Nanobody mutations against a Pseudoduganella PEP-CTERM protein

The binder covers a largely nonpolar surface where a short helical stretch meets strands and loops. That surface belongs to the target, a PEP-CTERM protein-sorting domain-containing protein from Pseudoduganella.

Target sequence: MTKLSSSRTAAPPGRRIRSGIGLLACAAVLASAATPPAQAATIGFDNVSNIVTPALPADSPLYNGGDRFTTDRFLAVVADSAFAQSFPDYEPGLAGAVVGAQQWSACTFLACPFGETSYYAGVNDGSLTLSREDGSAFRLSALTYAGIGPESEEGAAHSMGQLRLWGTTAAGSVITATADLPELHAWADWTLDNAFAGTSLTSLRIDACAYTAAGACLNDGTLLNASQFAVGTLSVSAVPEPSALAMLAGGLALLGAASRTRRLRNGGRA

Starting nanobody: DVQLQESGGGLVQAGGSLRLSCAASGSFSRYLVVGWWRQAPGKEREFVARILGGSDILLADSVKGRFTISIDSAENTLALQMNRLKPEDTAVYYCFAIGWDEYWGQGTQVTVSS

Folding the sequences together gives this model.
Amino acid sequence: MTKLSSSRTAAPPGRRIRSGIGLLACAAVLASAATPPAQAATIGFDNVSNIVTPALPADSPLYNGGDRFTTDRFLAVVADSAFAQSFPDYEPGLAGAVVGAQQWSACTFLACPFGETSYYAGVNDGSLTLSREDGSAFRLSALTYAGIGPESEEGAAHSMGQLRLWGTTAAGSVITATADLPELHAWADWTLDNAFAGTSLTSLRIDACAYTAAGACLNDGTLLNASQFAVGTLSVSAVPEPSALAMLAGGLALLGAASRTRRLRNGGRA
Amino acid sequence: DVQLQESGGGLVQAGGSLRLSCAASGSFSRYLVVGWWRQAPGKEREFVARILGGSDILLADSVKGRFTISIDSAENTLALQMNRLKPEDTAVYYCFAIGWDEYWGQGTQVTVSS
């Protein structure tokens, strides 16, 4: 009876495959030798550029659904709620803001979080989708986030809803994670579990839901525009393309073969 | 710029009703908060009512049960229905809308006589 064997199953299939681990370790070593080190990076909202807001002034920190910007080499695309978009006469409405040191006037009626750096505020059930500018894959390991809700709910000792993460892989599958929004005005740190953090994504969508009195968390128009959130920073890392690894290995093999052929040719003259 | 235009103010006897309207130069869906403030002579502005996100209504305690706030999406107008008016409701009423900054109308006078 071993108390730590379940934690030692950091690779639960791996315990039953010790001889397989030796073969996989050799393959992993070769792949690691060809792979550049992954660099952890932080996405924030202090350096927003390439802003596209057709119905808003170019210097506006507000975003309607469909608007976009770049931050820290990520493309950010703002969307209205799915409920708003379901109407035949849908027109883009206010769905987000980048909130900096200057106070946003809406924070008179919203309990906005305090921060020394800019953050992204999602409002009116809207969402933010992040992807790398170059289309390459990335992993998300952590983020900071906060609740935003009506000032009339300030001081309540409960969560107004959940932050929701929707990660899309290159194969098109979607993984999800949720966490309660902290109490209003508070920031929380979220370190994602290994299953989510270990998955390579081509995009990440962030939204929120709001709790009903019965405890369901909804973003379907039932509690119209009740789902707000703030995101401060995200901790990400790059993922090299597997075909780049194969090309590097193939190129090294070809260079080795060419040098051997040149050496044999020179020796034959002797 | 945002343009807000109030209408519907006037003189009414105590116990009477008035309906204020505010027209905006763009869809109210462009604003996170819309509502009404008022200012009586010699007093600071006082919150009356607001709608957050088109659905979350808050009324000041002094007007709760007497005033109703609504948006008419077809007319793109913000309305304040004021019932059982009292002399202390006498004020200039301002429509406001908040995107990034606060935007205000010019105000409409409401005078409630005893």

Numbering runs sequentially along each chain, without an antibody scheme. All structures are computed, and every verdict rests on a prediction rather than a measured affinity. Each trial mutates the best design so far, called the baseline, and mutations always refer to the binder.

1. Q: Describe the change in predicted affinity resulting from L52T. A: It falls sharply. In CDR2, L52 rests against target L110 and P150; with threonine, no reliable complex emerges. A shorter, more polar side chain probably suits this greasy patch poorly.

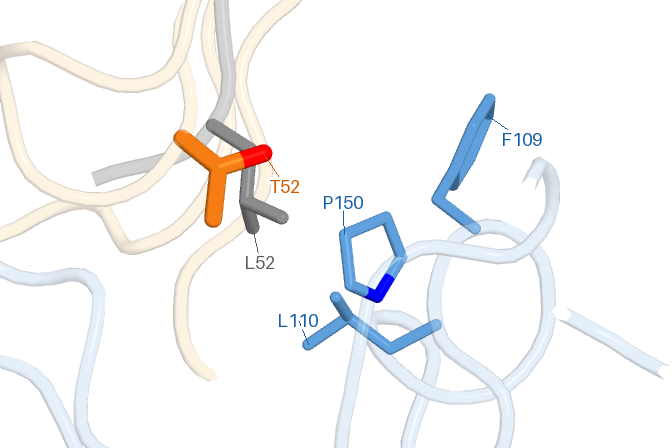
L52T beside target F109, L110 and P150, with the old side chain gray, the new one orange and target residues blue. These views use one predicted model apiece and draw its polar contacts as dashes; the discussion ignores those that don't recur across predictions.

2. Q: True or false: compared with the baseline, L52V+I98F+D101L changes binding very little. A: False; predicted binding deteriorates greatly. In the baseline's CDR3, I98 lies against target S105, A106 and F109, while D101 grazes target S105. The variant has no dependable pose, and the three mutations cannot be judged separately.

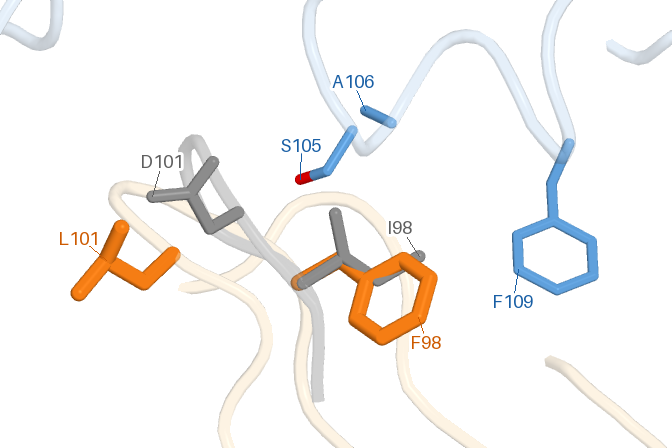
I98F and D101L with target S105, A106 and F109.

3. Q: How would you characterise the impact of G99L on the bound state? A: The modelled bound state is stabilised. This CDR3 position keeps its backbone hydrogen bond to target W104 and now reaches target L62, while binder L32 picks up target A106. Adding a side chain may help by covering surface or stiffening the loop. G99L joins the baseline.

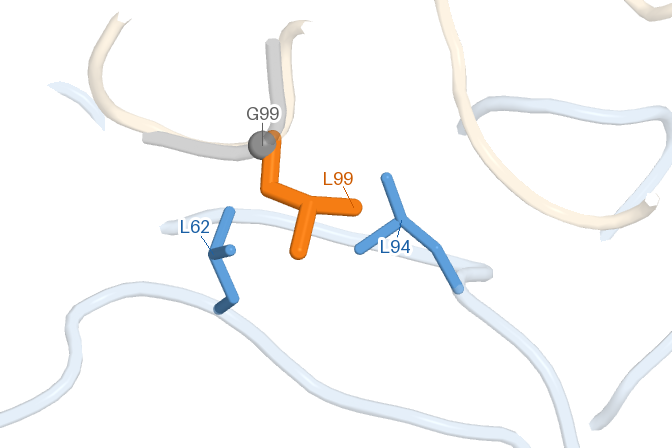
G99L with target L62 and L94.

4. Q: What change in predicted affinity results from R50L? A: It falls. Either residue at this CDR2 position touches target F109, but binder F47 loses that ring and binder W100 loses target V99. Arginine's longer chain may help seat the interface. R50 stays.

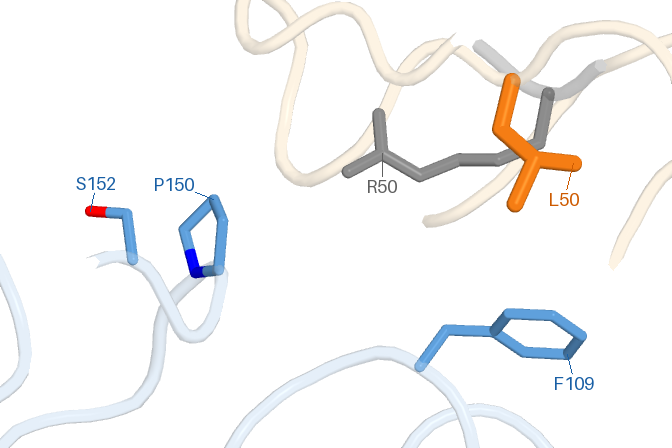
R50L with target F109, P150 and S152.

5. Q: True or false: L52I makes little difference to binding. A: False; predicted binding improves. Isoleucine keeps target L110 and P150 and adds F109. Branching nearer the backbone seems to fit the same nonpolar bulk more snugly. L52I is carried forward.

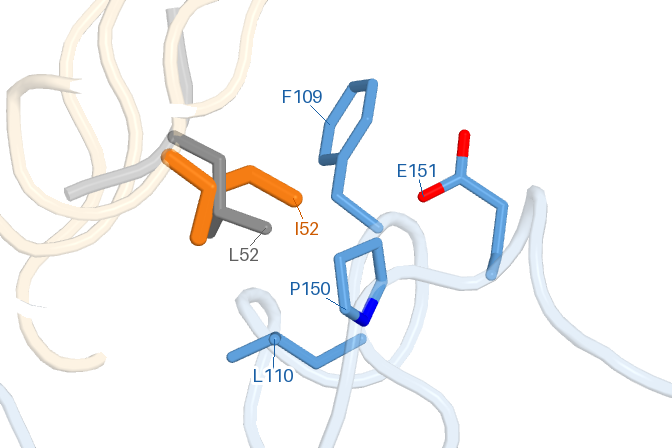
L52I with target F109, L110, P150 and E151.

6. Q: How does W100Y affect the bound state? A: It is strongly destabilised in the model. In CDR3, W100 spans target P61, L62, V99, Q102 and W104, and hydrogen-bonds to target S105. Tyrosine loses V99, Q102 and part of that hydrogen bonding, suggesting its smaller ring underfills the site.

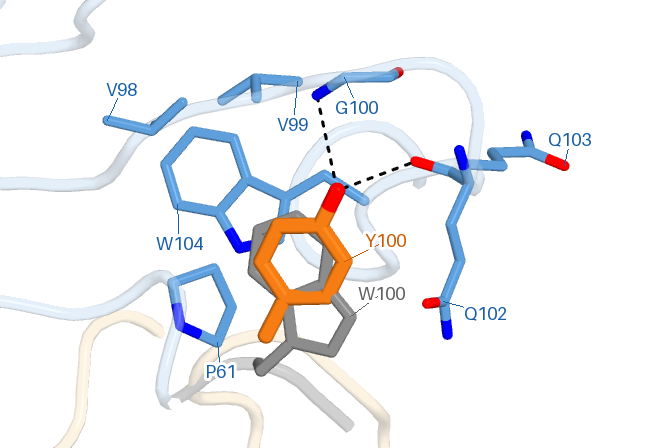
W100Y with target P61, V99, Q102, W104 and their neighbours.

7. Q: Describe the change in predicted affinity from R30I+I52M+F96Y. A: It drops steeply, with no credible pose. In the baseline, R30 of CDR1 forms a salt bridge with target D80 and touches target G93, while I52 and CDR3's F96 both meet target F109. Isoleucine cannot form that bridge, but any of the mutations could be responsible.

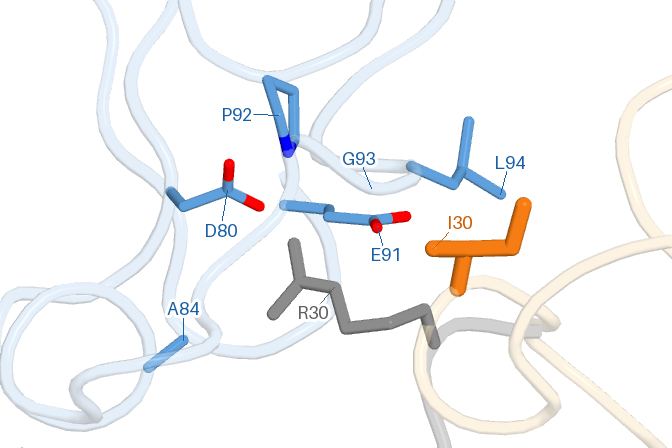
R30I, laid onto the baseline pose, with target D80, G93 and nearby residues.

8. Q: True or false: Y31F changes binding very little. A: True, as predicted here. Neither ring at this CDR1 position has a lasting target contact, so the hydroxyl appears dispensable, although binder R30 slips off target G93. The baseline keeps Y31.

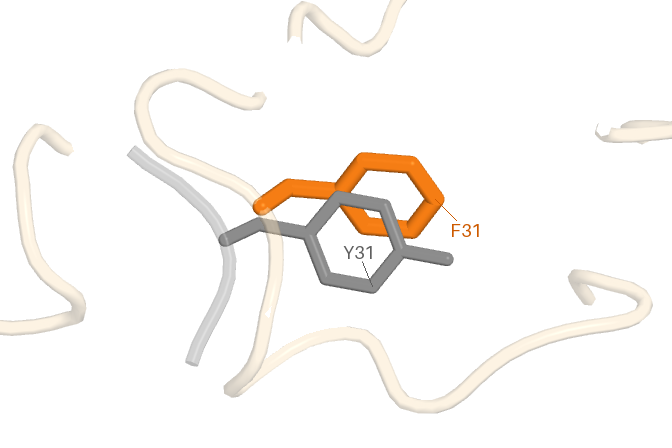
Y31F, with no target residue close enough to draw.

9. Q: How would you characterise the impact of Y31E+I98Y+E102D on the bound state? A: The computed bound state is severely destabilised, and its pose is uncertain. Binder Y31 has no steady partner to lose, but I98 sits on the target's helical stretch and CDR3's E102 touches target S105. Crowding by Y98 is plausible, though not isolated.

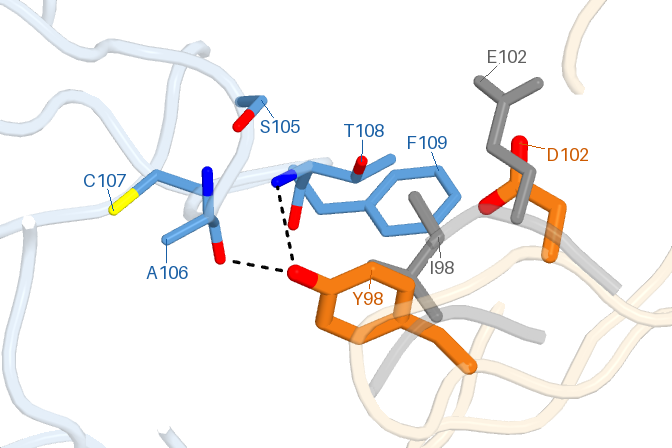
I98Y and E102D with target S105 through F109.

10. Q: What happens to predicted affinity with V33I? A: It holds about steady. In CDR1, V33 touches target F109; isoleucine also reaches target A106 and L110, but binder L32 gives up A106. The gains and loss may cancel, and V33 stays.

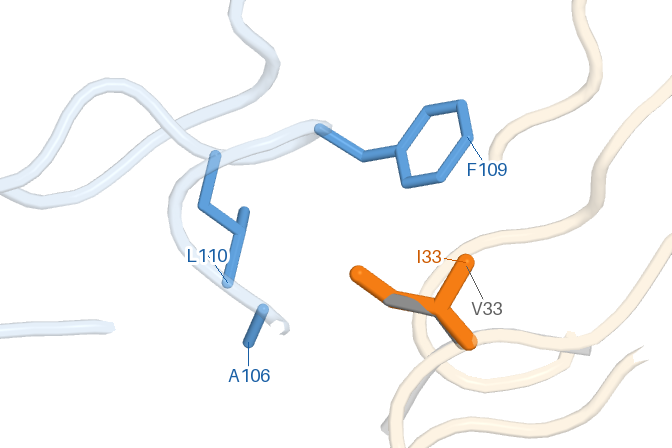
V33I with target A106, F109 and L110.

11. Q: True or false: I98F alone changes binding very little. A: False; predicted binding deteriorates greatly. Phenylalanine keeps target S105 and A106 but loses F109. Binder F47 also loses F109, and binder L32 leaves target A106 and V123. Binder W100 gains target L56, but binder D56 approaches the like-charged target E153. The bulky ring seems to push the interface out of alignment.

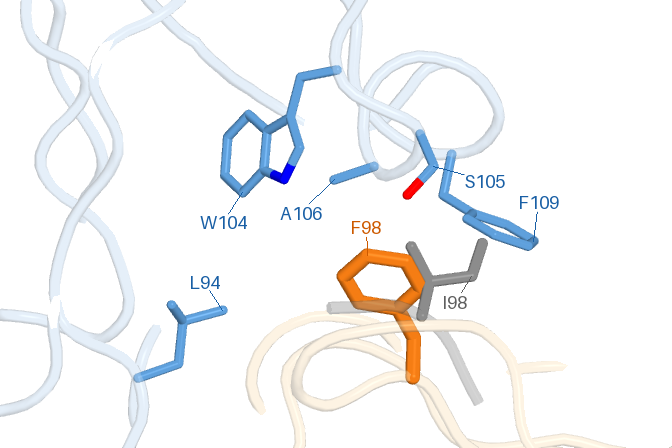
I98F with target L94, W104, S105, A106 and F109.

12. Q: What is the impact of I52K on the bound state? A: It is predicted to be heavily destabilised. Isoleucine nestles against target F109, L110 and P150, whereas lysine yields no trustworthy pose. Burying a charge there is probably costly, consistent with the poor result for polar threonine.

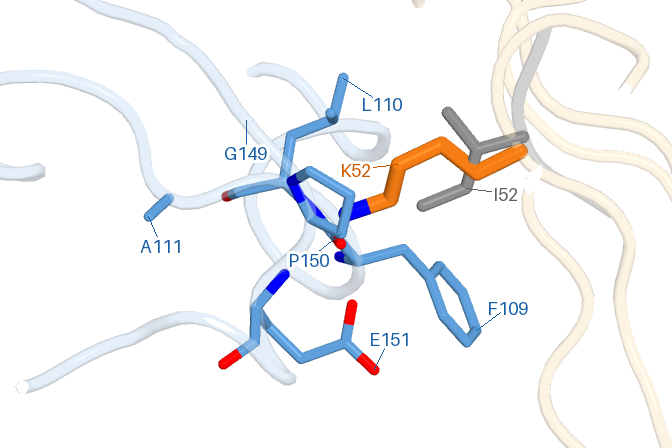
I52K, laid onto the baseline pose, with target F109, L110, P150 and their neighbours.

13. Q: Describe the change in predicted affinity resulting from V33R. A: It plunges. Valine's contact with target F109 gives way to an unsettled complex. Since isoleucine is tolerated, arginine is probably too long or too charged for this spot.

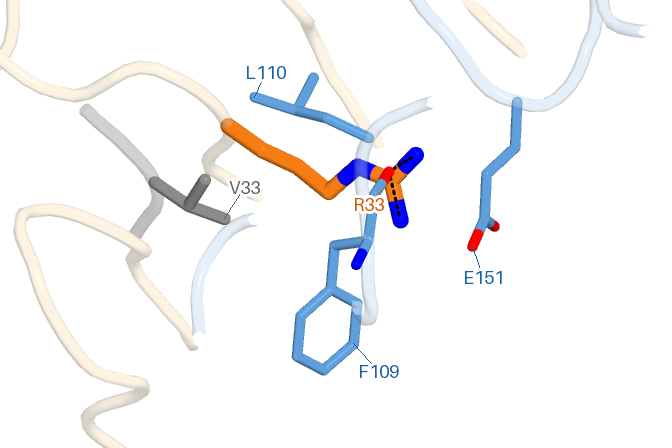
V33R with target F109, L110 and E151.

14. Q: True or false: V33Y+L58R+W100L leaves binding much as it is. A: False; predicted binding deteriorates drastically, with no convincing pose. L58 in CDR2 has no steady partner, but tyrosine at 33 could crowd target F109, and leucine is much smaller than W100. Their separate effects are unresolved.

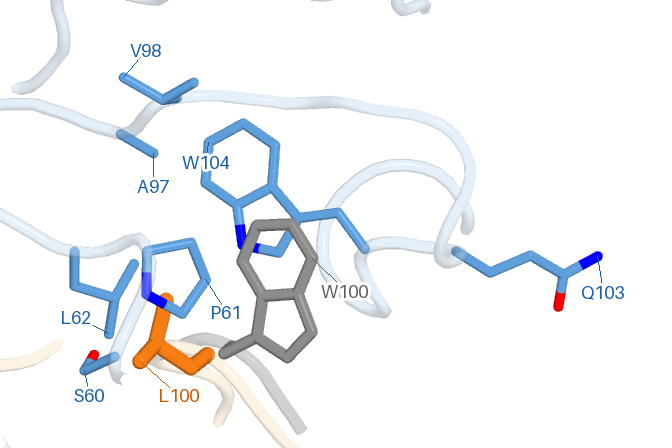
W100L, laid onto the baseline pose, with target P61, L62, W104 and nearby residues.

15. Q: How would you characterise the impact of G54L+I57T+L99N on the bound state? A: The modelled bound state is stabilised. In CDR2, G54 brushes target L224 and leucine also brushes N225, while position 57 has no steady contact either way. N99 keeps the backbone bond to target W104 and touches target L62, a contact L99 no longer shows in this baseline. Binder S29 regains its starting backbone bond to target L94, while binder R30 and L32 lose target G93 and A106, respectively. These small shifts single out no cause. All three mutations join the baseline.

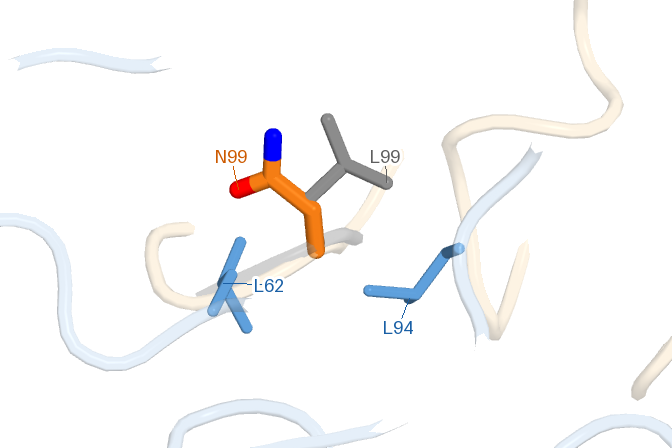
L99N with target L62 and L94.

16. Q: What change in predicted affinity results from L32V+S55M+I98S? A: It falls sharply, and no reliable pose remains. In the baseline, L32 of CDR1 lies against target W104, L110 and V123, and S55 of CDR2 hydrogen-bonds to the backbone of target L224. Shrinking L32 and I98 may leave gaps, and methionine lacks serine's hydroxyl, but the effects cannot be separated.

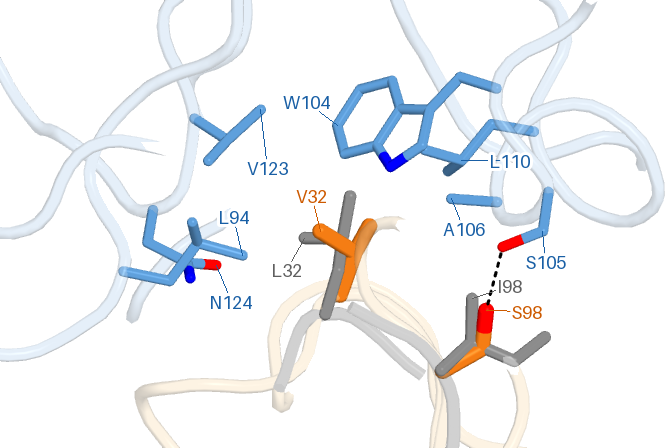
L32V and I98S with target W104, S105, A106, L110, V123 and their neighbours.

The best design comes from trial 15 and differs from the start by L52I+G54L+I57T+G99N. Its interface is confidently modelled, and its predicted binding is far better than the starting nanobody's.

Final nanobody: DVQLQESGGGLVQAGGSLRLSCAASGSFSRYLVVGWWRQAPGKEREFVARIIGLSDTLLADSVKGRFTISIDSAENTLALQMNRLKPEDTAVYYCFAINWDEYWGQGTQVTVSS

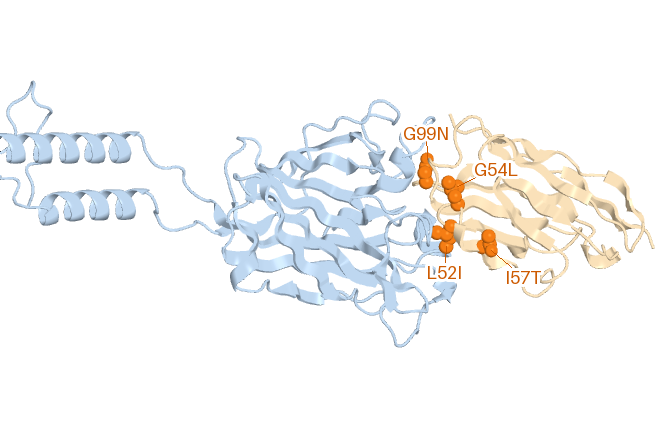
The whole final complex, with the target pale blue, the binder pale orange and side chains that differ from the start as orange spheres.

The predictions favor a close, mostly nonpolar fit around target F109, supplied by binder V33, F47, R50, I52, F96 and I98. They favor isoleucine at 52 and 98, valine or isoleucine at 33, and arginine over leucine at 50. Beside target W104, they favor tryptophan at binder position 100 and leucine over glycine at 99, where asparagine also serves in combination. Binder L32 and the hydrogen bonds from binder S29, G53 and S55 to target L94, N225 and L224 complete the interface, though none is tested alone. The substitutions to avoid are polar or charged side chains at 52, arginine at 33, an aromatic ring at 98 and a smaller residue at 100.